User: What chemical problem does this site on a DUF1540 domain-containing protein pose for a minibinder?

Target sequence: MPRLICNVDTCGHHYDSLCGLNSIGITGSSATTDSETKCSNFITYAGASNSMTGGSLNLDVQCQAVNCTHNERQKCQADFISIAGINAFTESDTECSGFCPK

Starting binder sequence: SSLLRALVVEAKAEMEEAMRRYGSDPELRELYERVKRSTGSAKELLLEIFPFMKVYQKLALEERRRRQ

Reply: The site mixes greasy and charged groups, and a binder must cover the former without stranding the latter away from water. The target's strands present hydrophobic Ile5 and Phe80 along with positive Arg3, while its loops add Leu18, Leu57 and polar residues such as Asp16 and Thr69. The binder meets them mainly with helices 1 and 3. All structures here are computed, as is every verdict on whether binding rises, falls or holds. Each step is compared with the reference, the best design so far.

User: What does Glu14→Gln do in the binder's helix 1?

Reply: Computed binding goes down sharply. Glu14 forms a salt bridge with the target's Arg3, and with Gln the binder has no reliably predicted position. Gln is similar in size but neutral, so the charge probably matters. The reference stays.

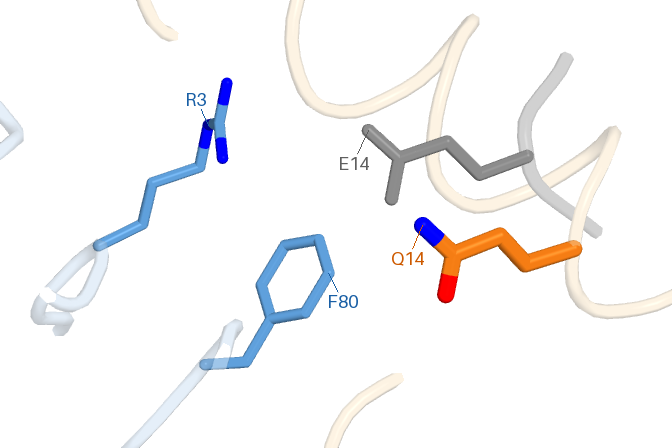
Glu14→Gln near the target's Arg3 and Phe80, with the old side chain gray, the new one orange and target residues blue. Dashes in these pictures mark polar contacts in a single prediction; only those that persist from model to model count as bonds in the text.

User: And Glu10→Asp, one turn earlier?

Reply: Computed binding is about the same. Asp is shorter but keeps the salt bridge to the target's Arg3, suggesting some latitude in length here. The binder's Glu14 also comes close to the like-charged target Asp79. The reference keeps Glu10.

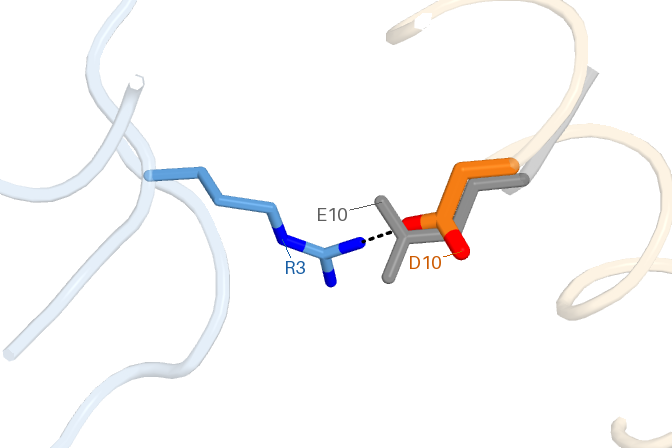
Glu10→Asp beside the target's Arg3.

User: What about Phe50→Thr, Lys54→His and Lys58→Ala together in helix 3?

Reply: Computed binding goes down. In the reference, Phe50 rests against the target's Phe80, Ile81, Ser82 and Ser97. Lys54 hydrogen-bonds to the backbone of target Ser97 and touches Gly98, while Lys58 has no lasting partner. The variant's placement is uncertain, and no single replacement can be blamed. None is kept.

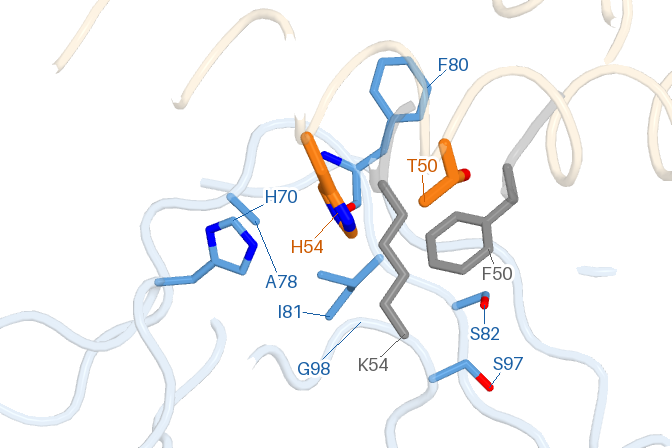
Phe50→Thr and Lys54→His near the target's Phe80, Ser82, Ser97 and Gly98.

User: How do Ile49→Val and Phe50→Tyr fare in that helix?

Reply: They send computed binding far down, and both are dropped. Ile49 only grazes the target's Phe80, whereas Phe50 lies against it. Tyr may bring a hydroxyl where it cannot be satisfied, but that is tentative, since two residues change and no dependable complex emerges.

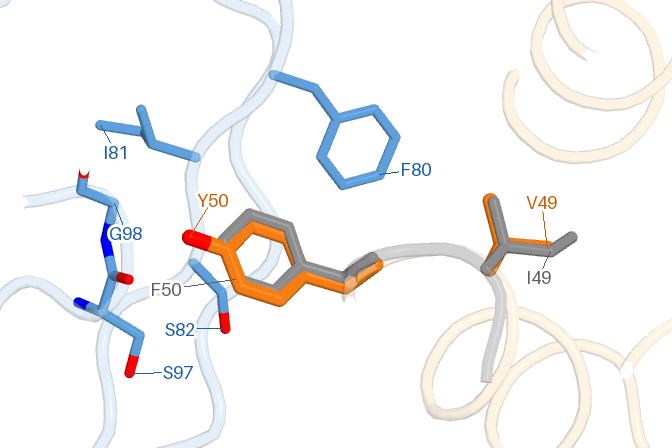
Ile49→Val and Phe50→Tyr by the target's Phe80, Ile81 and Ser82.

User: What happens with Lys54→Glu?

Reply: Computed binding goes down, so Lys54 stays. Glu trades the contacts with the target's Ser97 and Gly98 for a hydrogen bond to its Ser82. The binder's Phe50 shifts from target Ser82 and Ser97 toward Ile5, and binder Glu14 and Lys43 pick up contacts. These gains apparently fail to repay the losses, perhaps because a carboxylate cannot donate a hydrogen bond as Lys does.

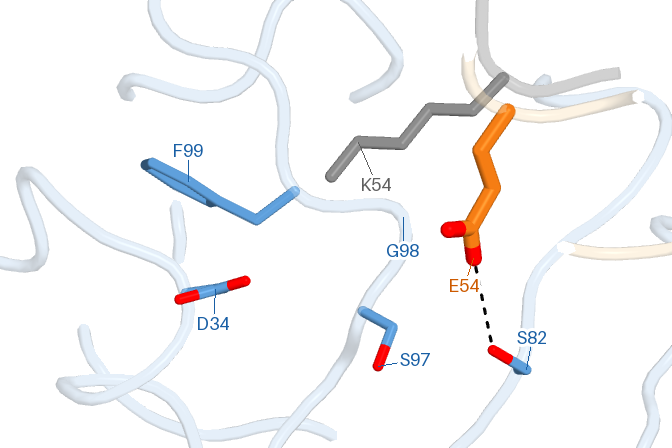
Lys54→Glu near the target's Ser82, Ser97 and Gly98.

User: And Val9→Ala in helix 1, paired with Lys54→His?

Reply: Computed binding goes up, and this becomes the reference. Position 9 makes no steady contact with the target either way. His54 stays against the target's Gly98 but lacks the hydrogen bond to Ser97, so the contacts don't explain the gain. Ala favors helices and His is less flexible than Lys, and either could help.

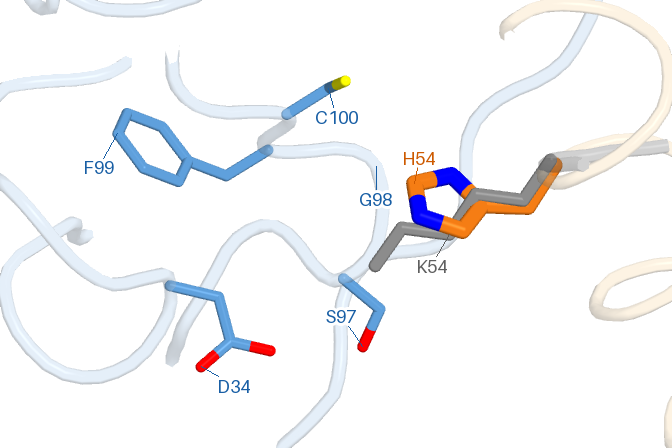
Lys54→His beside the target's Ser97, Gly98 and Cys100.

User: What follows from Ser1→Arg at the binder's N-terminus, with Ala11→Phe in helix 1?

Reply: A large drop in computed binding follows, and neither is kept. Ser1 hydrogen-bonds to the target's Asp16, and Ala11 just reaches its Phe80. The variant cannot be placed with confidence. Disturbing the terminal hydrogen bonds or crowding in a rigid ring could each be responsible.

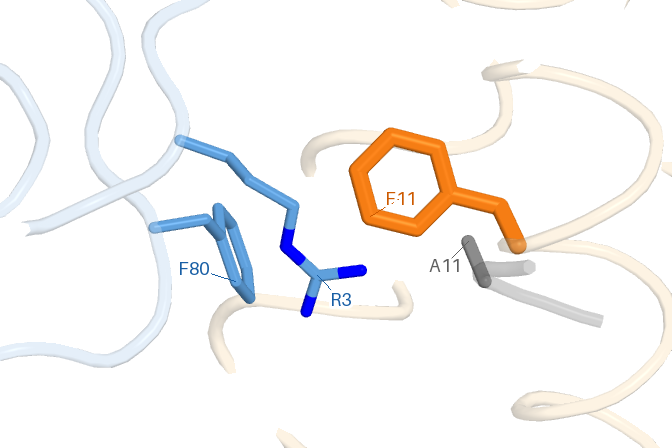
Ala11→Phe near the target's Arg3 and Phe80.

User: What about Phe50→His alone?

Reply: Computed binding goes down steeply, so Phe50 remains. The prediction no longer settles on a bound arrangement. His keeps a ring but brings polar nitrogens to the patch around the target's Phe80, where burying them is probably costly.

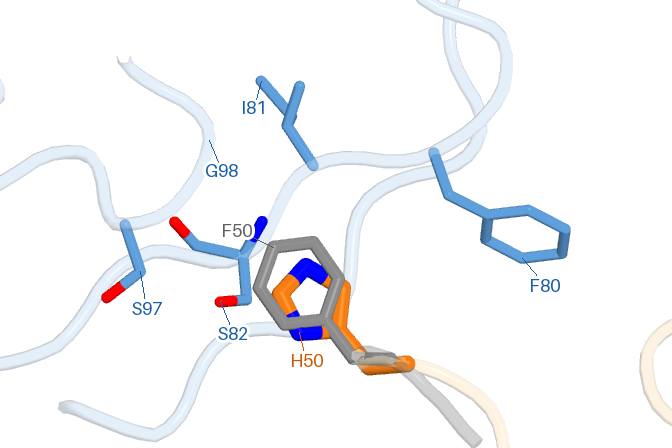
Phe50→His by the target's Phe80, Ile81, Ser82 and Ser97.

User: How does Leu61→Arg do, farther along helix 3?

Reply: It takes computed binding down a long way and is discarded. Leu61 leans on the target's Thr69, while Arg only brushes Thr69 and His70. The binder's Lys43 and His54 gain hydrogen bonds, but its Gln57 loses one to the backbone of target Phe80, and its Leu4 and Leu7 lose target Ser17 and Ile5, respectively. The long, charged side chain seems to unsettle the wider fit.

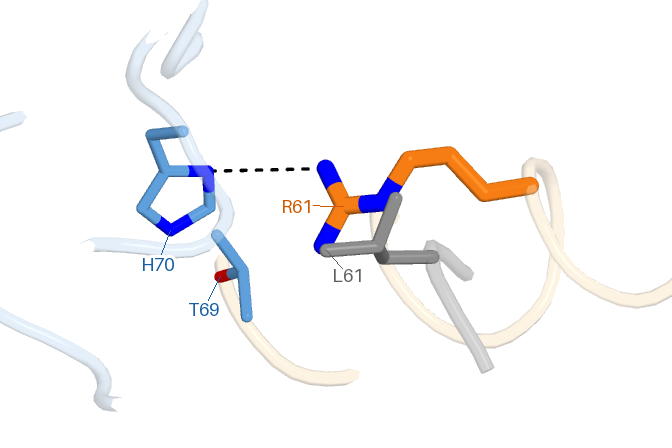
Leu61→Arg beside the target's Thr69 and His70.

User: And Ser1→Phe with Glu14→Leu?

Reply: Computed binding again goes down heavily, leaving the reference unchanged. The side chains that pair with the target's Asp16 and Arg3 both become hydrophobic, and the binder's position is left in doubt. This fits a need for charge at position 14, though the two effects cannot be separated.

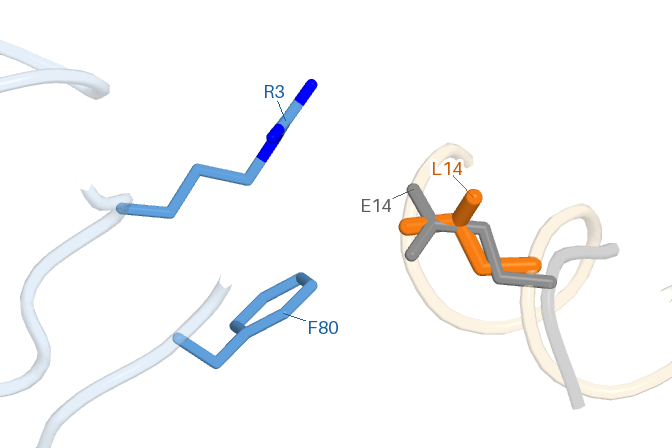
Glu14→Leu near the target's Arg3 and Phe80.

User: What does Arg65→Leu do near the end of helix 3?

Reply: Computed binding goes down by a wide margin. Arg65 has only a glancing contact with the target's Thr69, and Leu has no steady one. So small a change doesn't explain the drop, though a polar residue may suit this apparently exposed spot. Arg65 stays.

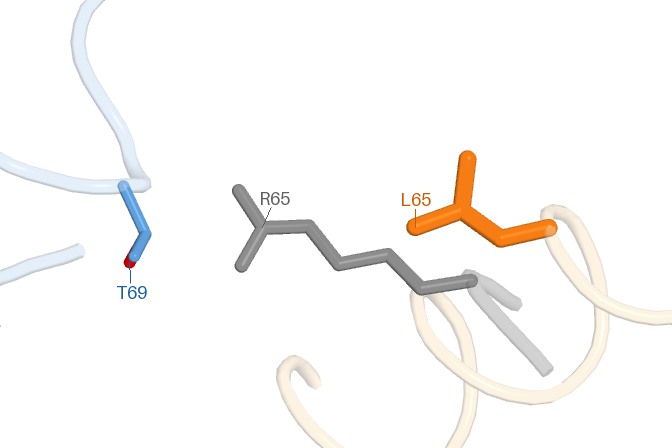
Arg65→Leu near the target's Thr69.

User: What about Ala11→Leu in helix 1?

Reply: Computed binding goes up, and Leu11 joins the reference. Where Ala hardly reaches the target's Phe80, Leu nestles against it, although the binder's Leu7 gives up contact with target Arg3 and Phe80. Leu plausibly covers the ring better, and may fit more readily than the bulkier Phe, which appeared only alongside another replacement.

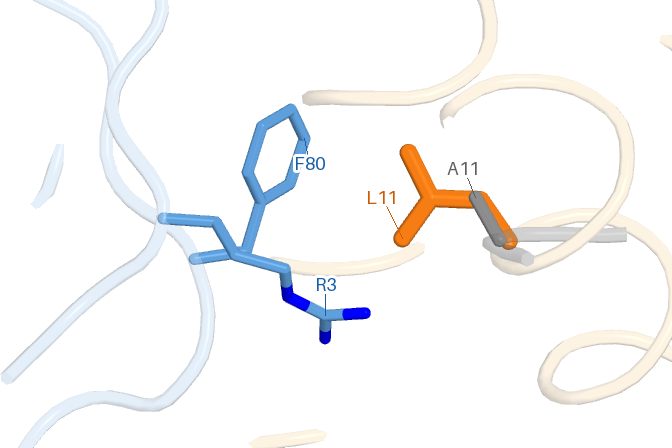
Ala11→Leu by the target's Phe80 and Arg3.

User: And Leu61→Ala in helix 3?

Reply: Up goes computed binding, and Ala61 is carried forward. In the current reference, Leu61 only skims the target's Thr69 and His70, and Ala keeps a light touch on Thr69. No contact is gained. Given the result with Arg, a small side chain may let the helix sit more comfortably against this loop.

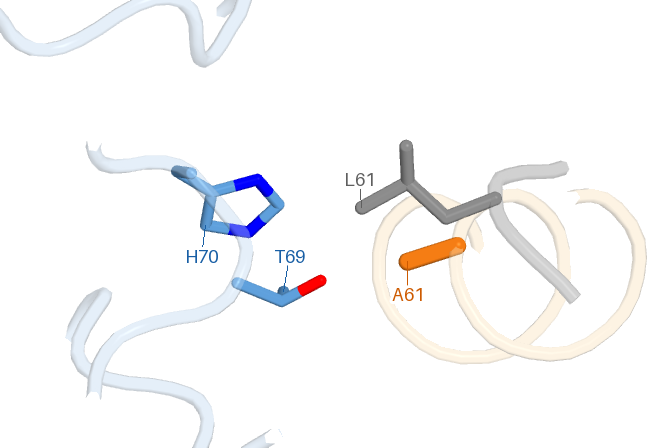
Leu61→Ala beside the target's Thr69 and His70.

User: What does Ser1→Phe do by itself?

Reply: Computed binding goes down, and Ser1 is retained. Ser by now makes only faint contact with the target's Asp16, and Phe finds no steady partner. A greasy ring left in water probably suits the start of a helix less than Ser does.

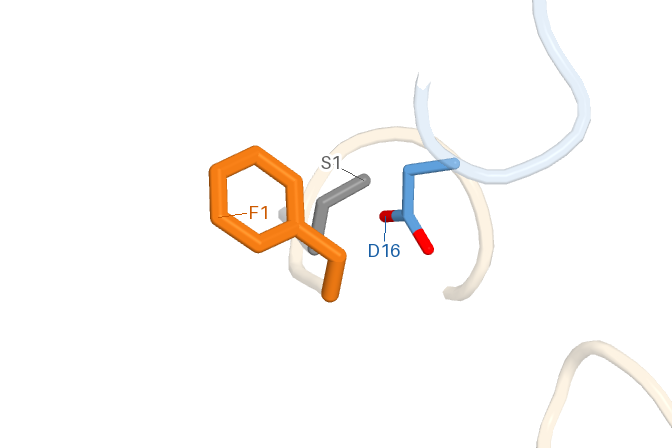
Ser1→Phe near the target's Asp16.

User: How about Leu31→Arg in helix 2, with Phe50→Ala and Lys58→Ala?

Reply: Computed binding goes up, and all three enter the reference. Position 31 has no steady target contact before or after. Ala50 keeps only the target's Phe80 from the former Phe contacts, and Ala58 barely reaches target Cys100, against which Lys had been resting. The binder's His54 gains a hydrogen bond to target Ser82 and contact with Ser97, while binder Gln57 loses its bond to the backbone of target Asp79.

Removing the ring may make room for His54, though credit belongs to the group. The earlier Thr50 variant also had His54 and Ala58, hinting that position 50 prefers nonpolar side chains, but the designs differ elsewhere too.

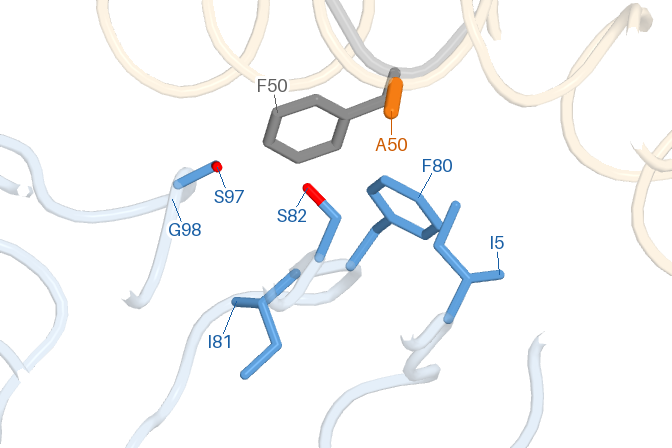
Phe50→Ala near the target's Ile5, Phe80, Ser82 and Ser97.

User: And Ala58→Phe in helix 3?

Reply: Computed binding goes down markedly, so Ala58 stays. Phe makes fuller contact with the target's Cys100, but binder Leu4 loses target Asp16 and binder Ala61 loses target Thr69. The ring may wedge the binder away from its other contacts.

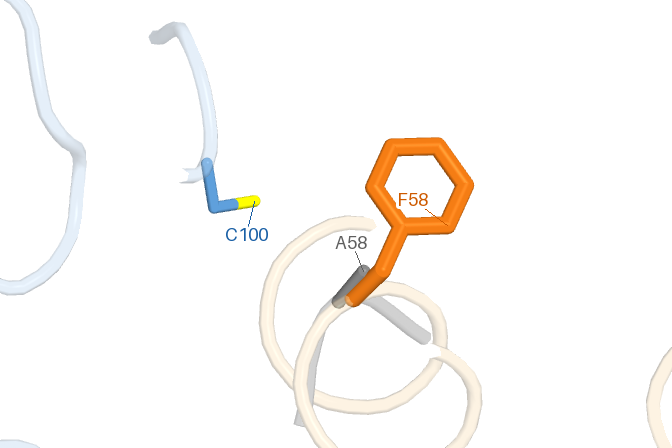
Ala58→Phe beside the target's Cys100.

User: Which design comes out best?

Reply: It is the one carrying Val9→Ala, Ala11→Leu, Leu31→Arg, Phe50→Ala, Lys54→His, Lys58→Ala and Leu61→Ala. Its computed binding is far above that of the start, and its interface is confidently predicted.

Final binder sequence: SSLLRALVAELKAEMEEAMRRYGSDPELRERYERVKRSTGSAKELLLEIAPFMHVYQALAAEERRRRQ

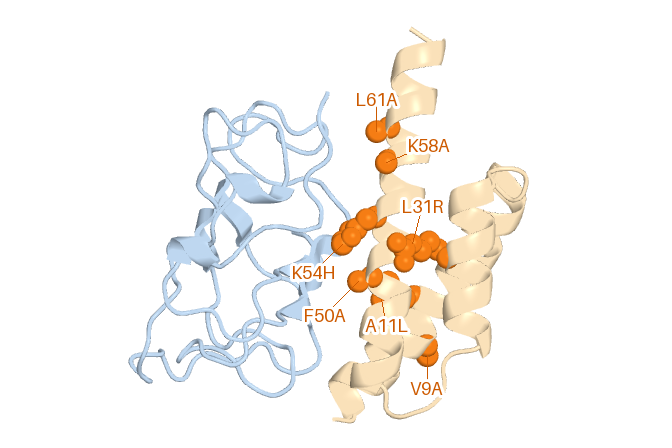
The final complex, with the target pale blue, the binder pale orange and side chains that differ from the start as orange spheres.

User: So what does this target want from a binder?

Reply: The predictions favor nonpolar cover for the target's Phe80, supplied by binder Leu11, Ala50 and Met53, with binder Gln57 hydrogen-bonding to its backbone. The binder's Leu3, Leu4, Leu7 and Leu46, never varied, extend that cover over target Leu57, Leu18 and Ile5. The target's Arg3 calls for acidic partners: Glu at binder position 14, and Glu or Asp at 10.

Along helix 3, the favored pattern has His54 bonding to target Ser82, small residues at 58 and 61, and Arg65, which hydrogen-bonds to target Thr69 in the final model. The predictions argue against neutralizing binder position 14, placing polar groups at 50 or an acid at 54, and introducing Phe at 1 or 58, Arg at 61 or Leu at 65.